# Fitting a nanobody to a DinB family protein

A surface that mixes charged loops with hydrophobic helix faces poses a chemical problem: a binder must cover the nonpolar parts while compensating the polar groups it strips of water. The site considered here, on a DinB family protein from Acidobacteriaceae, presented that mixture to a 122-residue nanobody. All structures and binding changes described below were computed, not measured.

Target sequence: MTLAERLLPELEQQLANTRKVLHEVPDGRNDFAPHEKSMPLTRLAGHTAELVGFATLHLTVPSINMGTPEDPRKILRMGLKADLLTEFEGMAARLVETLKATSDAAFDEEYTLLRQGNVVIRTTRYGAYRTLFLDHMIHHRAQLGVYLRLMGEKVPATFGPSADEK

Starting nanobody: EVQLVESGGGLVQPGGSLRLSCAASGFNFSNNAMSWVRQAPGKGLEWIGEITTLGTTTYNPSLKSLVTISRDNSKNTLYLQMNSLRAEDTATYYCTATFYYDYDGDSKTDYWGQGTTVTVSS

Predicted starting complex, target first:
Amino acid sequence: MTLAERLLPELEQQLANTRKVLHEVPDGRNDFAPHEKSMPLTRLAGHTAELVGFATLHLTVPSINMGTPEDPRKILRMGLKADLLTEFEGMAARLVETLKATSDAAFDEEYTLLRQGNVVIRTTRYGAYRTLFLDHMIHHRAQLGVYLRLMGEKVPATFGPSADEK
Amino acid sequence: EVQLVESGGGLVQPGGSLRLSCAASGFNFSNNAMSWVRQAPGKGLEWIGEITTLGTTTYNPSLKSLVTISRDNSKNTLYLQMNSLRAEDTATYYCTATFYYDYDGDSKTDYWGQGTTVTVSS
Repeated sequence: MTLAERLLPELEQQLANTRKVLHEVPDGRNDFAPHEKSMPLTRLAGHTAELVGFATLHLTVPSINMGTPEDPRKILRMGLKADLLTEFEGMAARLVETLKATSDAAFDEEYTLLRQGNVVIRTTRYGAYRTLFLDHMIHHRAQLGVYLRLMGEKVPATFGPSADEK
Repeated sequence: EVQLVESGGGLVQPGGSLRLSCAASGFNFSNNAMSWVRQAPGKGLEWIGEITTLGTTTYNPSLKSLVTISRDNSKNTLYLQMNSLRAEDTATYYCTATFYYDYDGDSKTDYWGQGTTVTVSS
């Protein structure tokens, strides 16, 4: 089996889990944060979703130079949940297509992330997919779960039952 | 380099209207949310609102009836339409963009224009 074929079931499961969590995010609480140093809900929800769009880039471009005119990333903040979910679904569908088309050789290619010309990370496309996207989306999705609990919203099951979902 | 340049300020009568513009360059405008902030003389910063990449707007509730934010991605321009202006709307108006790094915490870079001054005569 190719690496893409081995990764696809995990990707589909984690996209479904992220969809469940995003679905429970309320409208009207965009400025909610548990602490002044924490992301507001509008940014945390946006950031969790945008990582899916970034993943397609990690698999298809050799580098991203953040904060420049050439930066291809679409940076999200949640306005309304419905609009964010629409963006998420489009990005998710594109990522699934992209993953299916990614060869084992392509995964071994170098990927470079820069910030205004300065190298931040140099890795393989596989390393970028794993660390900058998948692990990172799950990390921020877990933060969203805490935000949901603090706001009194339902917290879906993702890696087993939650208090609100078996 | 990232540049944000506001224009359209000036003197306006109470009850009047004004449209402010913000010309953006040095970044991918269409891929970023944009915001307006104002500062009245001797006062702190007051957030006006933001517009997402899809055109969804969110406003400061106290200003919602007075303002409309829009964007034209083909011109890299952000707009603030203000209506029914009052003396308390006298302020310097700034457009802003915030860029985030791909990790937790407060690692962000805020860019601000120089501002455009609106004076509403009493």

Residues are numbered sequentially along each chain, without an antibody numbering scheme. Initially, the nanobody's first binding loop, CDR1, lay along target Asp71 to Ile75, CDR2 formed a salt bridge from Glu50 to target Arg77, and CDR3 reached target Met66, Arg115 and His140. Each variant was compared with the running best, beginning with this design.

## 1. Thr56Leu

In CDR2, Thr56 rested against target Gly79 and Leu80 and hydrogen-bonded to Asp83. In silico, Thr56Leu lowered affinity, and it was not kept.

The variant could not be placed reliably on the target. Leucine is larger and has no hydroxyl to offer an aspartate, so loss of the hydrogen bond was a plausible cause.

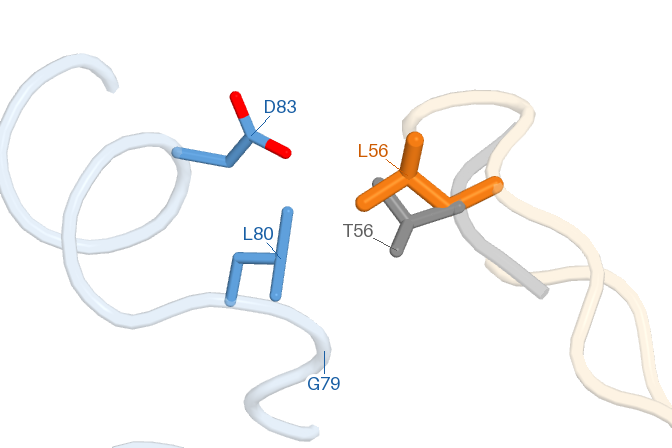
Thr56Leu is shown with the old side chain in gray, the new one in orange, and target Gly79, Leu80 and Asp83 in blue. Each close-up shows one of several predicted models, with close polar atoms joined by dashes; a bond that most other predictions lack is treated as absent in the text.

## 2. Phe27Glu/Ala33Tyr/Phe99Tyr

In CDR1, Phe27 grazed target Thr68 and Pro69, and Ala33 packed against target Arg77, while Phe99 in CDR3 had no consistent partner. Applied together, the substitutions were predicted to be detrimental to binding, so the starting design remained.

No dependable structure emerged. Tyrosine may have been too bulky for the space alanine occupied, but its effect could not be separated from the others.

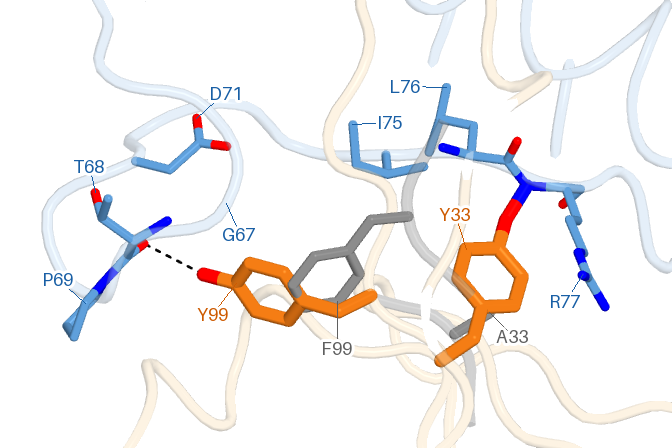
Ala33Tyr and Phe99Tyr are shown with target loop residues including Gly67, Pro69, Ile75 and Arg77.

## 3. Gly26Leu

Gly26 of CDR1 only brushed target Gly67, Thr68 and Pro69. Engineered into the running best, Gly26Leu roughly preserved predicted binding and was not adopted.

Leucine skimmed the same residues just as lightly. This peripheral position probably buried too little of the added side chain to matter.

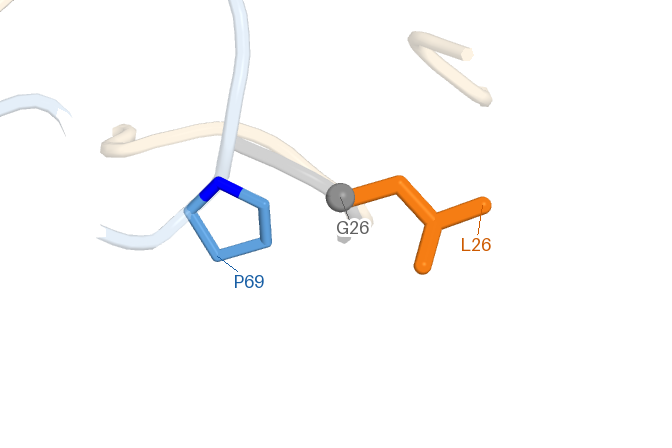
Gly26Leu is shown beside target Pro69.

## 4. Tyr101Leu

Tyr101 of CDR3 lay against target Met66 and Arg115. Modelled binding strength for the Tyr101Leu variant was far higher than for the starting design, and it became the running best.

Leucine kept the same partners. In CDR2, Thr52 now met target Arg77, Thr53 hydrogen-bonded to the backbone of target Ile75, and Leu54 reached target Leu76. Binder Ala33 eased away from target Arg77, and binder Asp104 lost its hydrogen bond to target His139. The smaller aliphatic side chain may have let the nanobody settle more closely elsewhere.

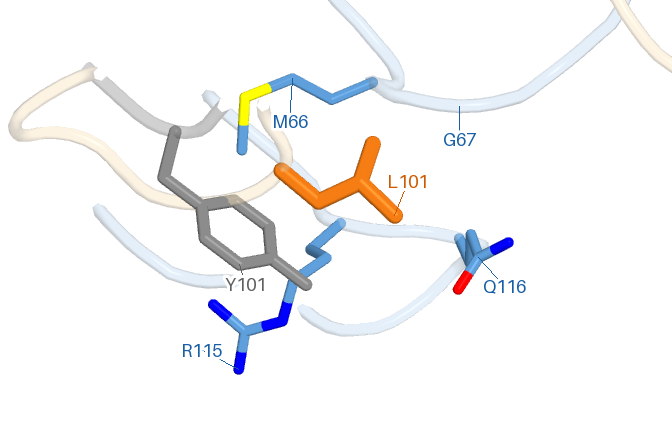
Tyr101Leu is shown among target Met66, Gly67, Arg115 and Gln116.

## 5. Phe27Leu/Thr52Tyr/Asp102Phe

Binder Thr52 leaned on target Arg77, whereas Phe27 had only glancing contact with target Thr68 and Pro69, and Asp102 with target Met66. With these substitutions, predicted binding suffered greatly, and none was kept.

Tyr52 spread across target Arg77, Met78 and Gly79, Phe102 met target Arg115, and Leu27 stayed marginal. However, binder Tyr103 lost its hydrogen bond to the backbone of target Thr131, and the binder's Asp104 backbone released target His47 and His140. The added bulk may have displaced CDR3.

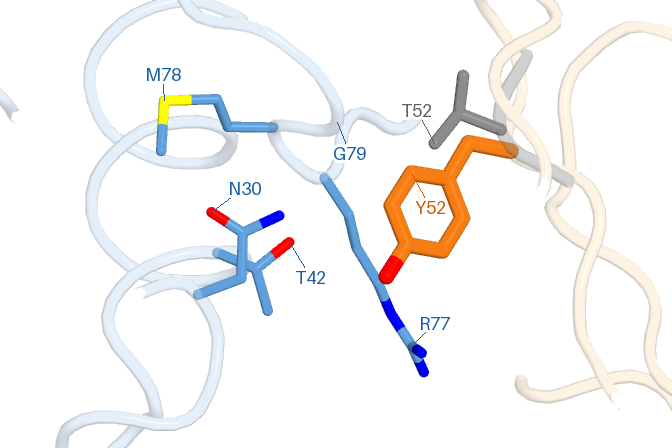
Thr52Tyr is shown with target Asn30, Thr42, Arg77, Met78 and Gly79.

## 6. Phe27Gln/Tyr103His/Tyr111Asp

Tyr103 of CDR3 packed against target Ile121 and Leu132 and bonded to the Thr131 backbone. Binder Phe27 and Tyr111 sat at the margins, near target Pro69 and Gln116 respectively. In silico, the combination lowered affinity sharply and was discarded.

The complex could not be modelled with confidence. Replacing Tyr103 with the smaller, more polar histidine seemed the likeliest cause, although it was not tested alone.

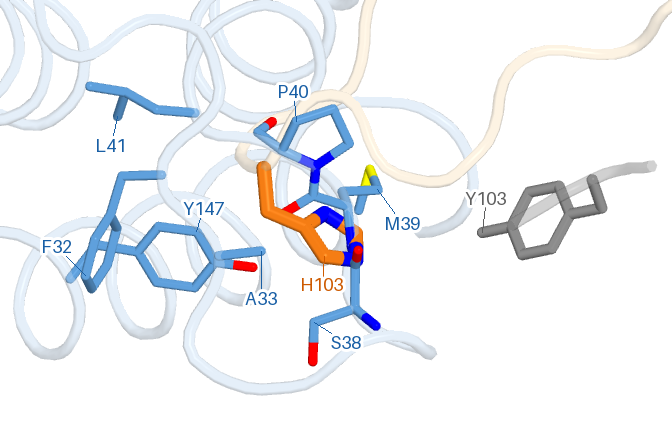
Tyr103His is shown with the variant laid onto the earlier design's pose, near target residues including Phe32, Met39 and Tyr147.

## 7. Asn31Trp/Tyr103Thr/Asp104Asn

Asn31 of CDR1 lay on target Arg73 and Lys74, with hydrogen bonds to the target backbone at Arg73 and Ile75. In CDR3, Tyr103 contacted target Ile121, Thr131 and Leu132, and the Asp104 backbone bonded to target His47, His136 and His140. Applied to this binder, the set was predicted to be highly detrimental and was dropped.

The nanobody shifted on the target. Trp31 retained only target Lys74, the Thr103 backbone bonded to target Arg43 and His47, and Asn104 contacted those residues and target Met39. Losing the aromatic packing at binder position 103 may have contributed, but the shift obscured individual effects.

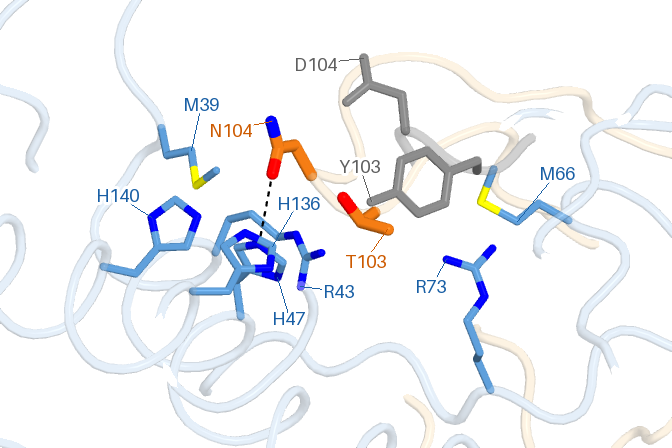
Tyr103Thr and Asp104Asn are shown with the old binder laid onto the new pose, near target Met39, Arg43, His47, His136 and His140.

## 8. Asn28Ile/Leu101Asp/Asp106Glu

Binder Asn28 hydrogen-bonded to the backbone of target Asp71, Leu101 covered target Met66 and Arg115, and Asp106 touched target Met39. Engineered into the running best, these substitutions greatly loosened modelled binding and were not retained.

Asp101 formed a salt bridge with target Arg115 but left Met66. Ile28 could not make asparagine's hydrogen bond, while Glu106 stayed on target Met39. A carboxylate is costly to remove from water, and the salt bridge perhaps failed to repay that cost and the lost contacts.

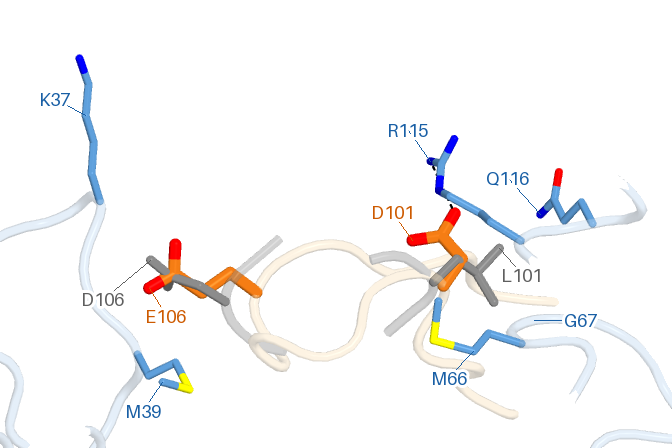
Leu101Asp and Asp106Glu are shown with target residues including Met39, Met66 and Arg115.

## 9. Ala33Asp

Ala33 of CDR1 was by now just within reach of target Arg77. Computed binding strength for the Ala33Asp variant was far lower than for the running best, which stayed in place.

Aspartate made a salt bridge with target Arg77, but nearby binder Asn31 lost its packing on target Arg73 and Lys74 and its backbone pairing with Ile75, bonding to the target's Asp71 backbone instead. In this sequence, the charge pair apparently came at the expense of the existing CDR1 fit.

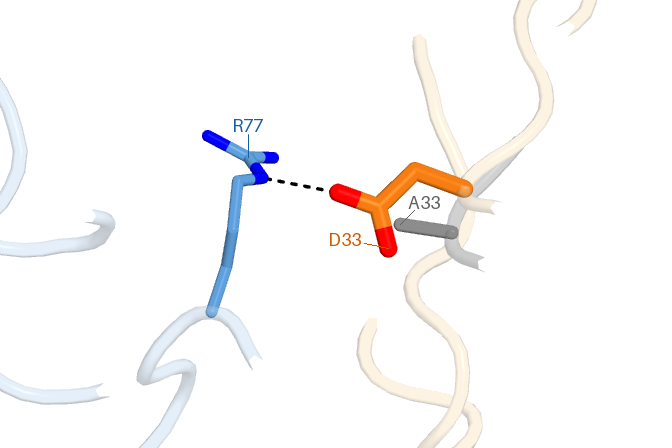
Ala33Asp is shown beside target Arg77.

## 10. Leu54Arg/Thr56His/Thr58Leu

In CDR2, Leu54 lay against target Leu76, Asp83 and Glu87, Thr56 contacted target Gly79, Leu80 and Asp83, and Thr58 grazed target Asn30 and Gly79. Predicted binding suffered, and the variant was set aside.

Arg54 paired with target Glu87 but left Leu76, His56 lacked the hydrogen bond to target Asp83, and Leu58 settled on target Asn30. Binder Thr52 and Thr53 also lost contacts. As in variant 1, removing the Thr56 hydroxyl may have been part of the cost.

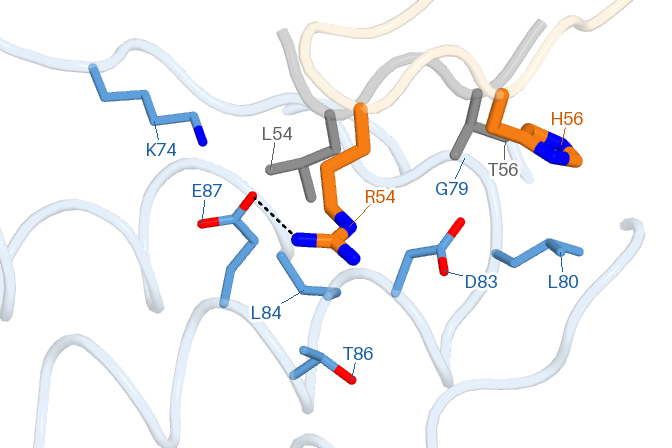
Leu54Arg and Thr56His are shown with target residues including Gly79, Leu80, Asp83 and Glu87.

## 11. Asp104Ser

Asp104 of CDR3 used its backbone to hydrogen-bond to target His47, His136 and His140. In silico, Asp104Ser reduced affinity, so aspartate stayed.

Serine lost the bond to target His136, and neighboring binder Tyr103 lost its bond to target Thr131. The aspartate side chain may have helped to shape the loop, or its charge may have suited the histidine-rich surroundings.

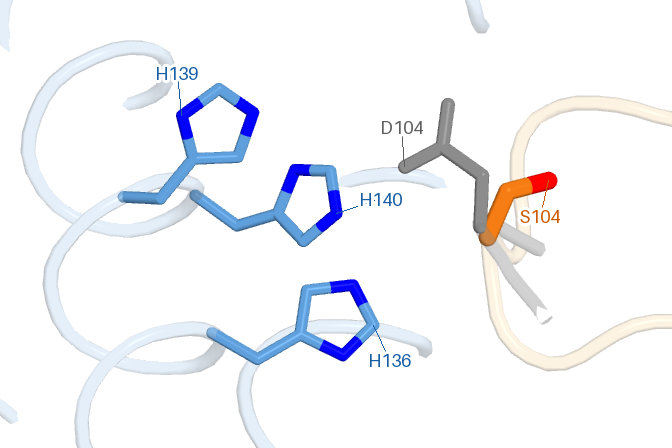
Asp104Ser is shown with target His136, His139 and His140.

## 12. Asn31Ile/Ala33Asp/Leu101Ile

Binder Asn31 ran along target Arg73 to Ile75, Ala33 brushed target Arg77, and Leu101 rested on target Met66 and Arg115. Applied together, the substitutions were predicted to be beneficial for binding, and all were carried forward in the new running best.

Ile31 packed against target Pro72 and Lys74, and Asp33 formed a salt bridge with target Arg77. Ile101 moved onto target Gly67 and Gln116, its backbone bonding to Arg115. Binder Val2 and Phe27 gained packing on target Pro69, although binder Asn28 lost its hydrogen bond.

Ala33Asp had been strongly unfavorable alone, so context probably mattered. Isoleucine at binder position 31, with no side-chain hydrogen bond to satisfy, may have accommodated the salt bridge better, but no single substitution could be credited.

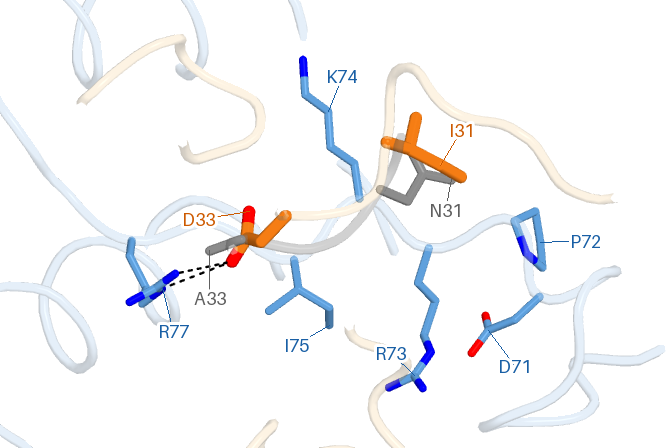
Asn31Ile and Ala33Asp are shown with target Asp71 to Ile75 and Arg77.

## 13. Ile31Glu

Ile31 of CDR1 lay across target Pro72 and Lys74. Predicted binding strength for the Ile31Glu variant fell far below that of the running best, so isoleucine was kept.

Glutamate touched target Lys74 without forming a salt bridge and lost Pro72. A proline ring and the stem of a lysine are both hydrocarbon, which probably made this patch a better match for isoleucine despite the nearby positive charge.

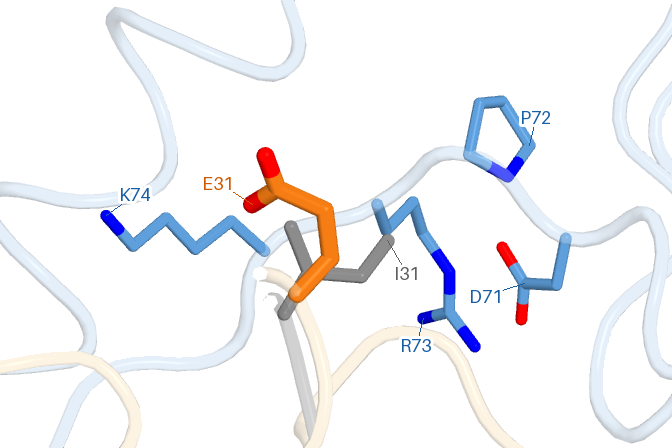
Ile31Glu is shown with target Asp71, Pro72, Arg73 and Lys74.

## 14. Gly105Trp

Gly105 of CDR3 made only faint contact with target Arg43. With Gly105Trp, modelled binding suffered, and glycine remained.

The indole packed against target Arg43 and Arg77, but binder Tyr103 lost packing on target His58 and Leu132, and binder Asp104 lost its backbone bond to target Arg43. The large ring likely pulled its neighbors out of position.

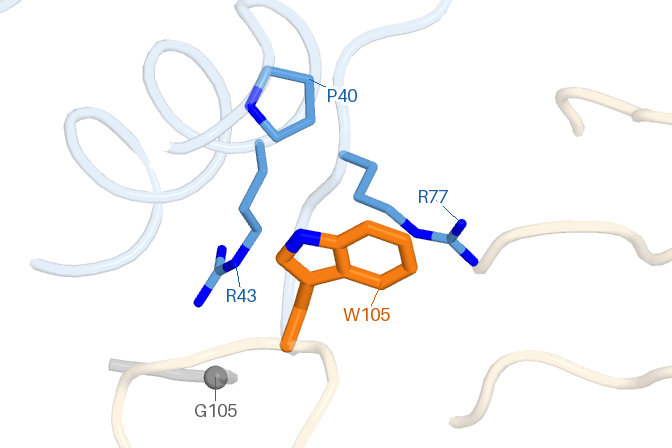
Gly105Trp is shown with target Pro40, Arg43 and Arg77.

## 15. Tyr100Leu

Tyr100 of CDR3 rested on target Ile75, while its backbone hydrogen-bonded to target Gly67 and Arg73. In silico, Tyr100Leu lowered affinity and was not adopted.

Leucine preserved all these interactions, and binder Thr52 regained target Arg77. The contacts did not explain the loss.

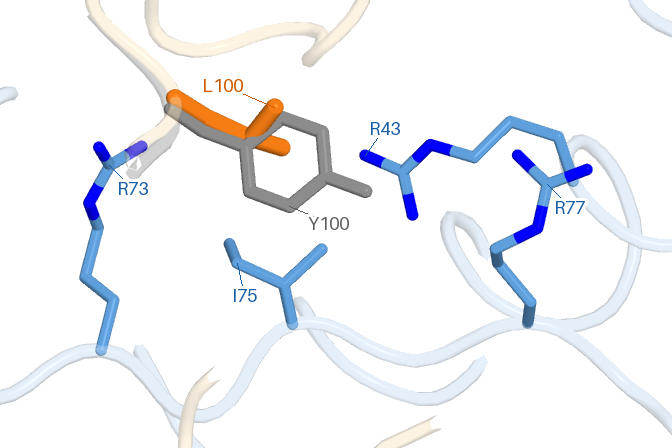
Tyr100Leu is shown with target Arg43, Arg73, Ile75 and Arg77.

## 16. Asp106Arg

Asp106 of CDR3 now only skimmed target Met39. Applied to this binder, Asp106Arg was predicted to be beneficial for binding, and the variant became the running best.

Arginine found no stable partner on the target, so direct contacts offered no explanation. An effect on loop conformation or longer-range electrostatics was possible.

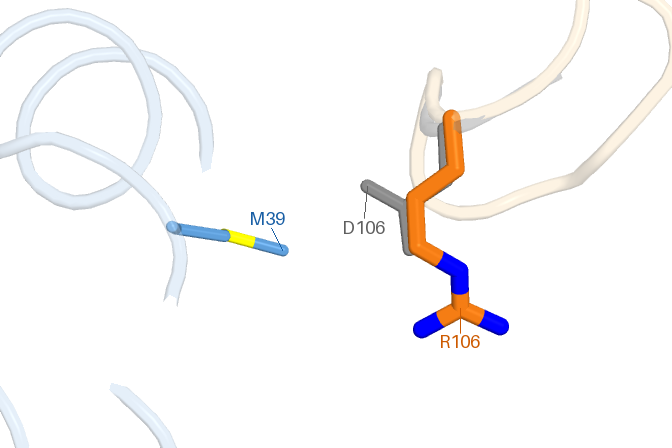
Asp106Arg is shown near target Met39.

## 17. Ile101Tyr/Tyr103Phe/Thr109Glu

Binder Ile101 contacted target Gly67, Arg115 and Gln116, and Thr109 grazed target Gly67 and Gln116. Binder Tyr103 sat among target Leu51, Phe54, His58, Met66, Leu113, Leu132 and His136, hydrogen-bonding to His58 and the Leu132 backbone. Engineered into the running best, the substitutions greatly loosened predicted binding and were rejected.

Phe103 kept most of the packing but, lacking a hydroxyl, lost the hydrogen bonds. Tyr101 lay on target Arg115 and Gln116, and Glu109 bonded to that glutamine. Both the missing hydroxyl and the return of Tyr101, disfavored relative to leucine in variant 4, were plausible causes.

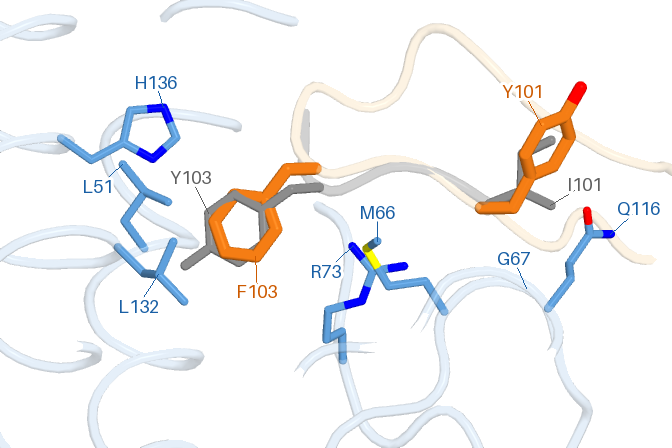
Tyr103Phe and Ile101Tyr are shown with target residues including Leu51, Met66, Gln116, Leu132 and His136.

## The resulting design and its interface

The best design overall was variant 16, which differed from the start by Asn31Ile/Ala33Asp/Tyr101Ile/Asp106Arg. It was predicted to bind far better than the starting nanobody, and its interface was modelled with confidence.

Final nanobody: EVQLVESGGGLVQPGGSLRLSCAASGFNFSINDMSWVRQAPGKGLEWIGEITTLGTTTYNPSLKSLVTISRDNSKNTLYLQMNSLRAEDTATYYCTATFYIDYDGRSKTDYWGQGTTVTVSS

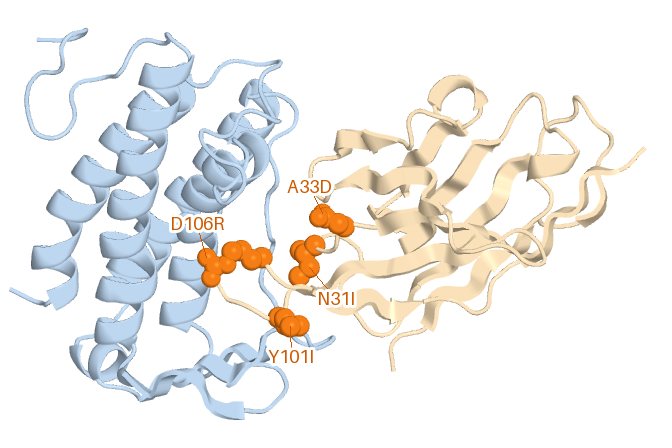
The whole final complex is shown with the target in pale blue, the binder in pale orange, and side chains that differ from the start as orange spheres.

In CDR3, the predictions favored Tyr103, with its ring in a largely hydrophobic pocket and hydrogen bonds to target His58 and the Leu132 backbone. Around it, they favored tyrosine over leucine at position 100, a branched aliphatic residue at 101, aspartate at 104 beside target His47, glycine over tryptophan at 105, and arginine over aspartate at 106.

In CDR1, they favored nonpolar Ile31 against target Pro72 and Lys74. Binder Asp33 joined Glu50 in pairing with target Arg77, but was accepted only alongside Ile31 and Ile101. CDR2 fared best with hydrophobic Leu54 on target Leu76 and Leu84, and with small threonines at binder positions 52 and 56.

The predictions argued against tyrosine at binder position 101, glutamate at 31, and any added ring or salt bridge that came at the expense of neighboring packing and backbone hydrogen bonds.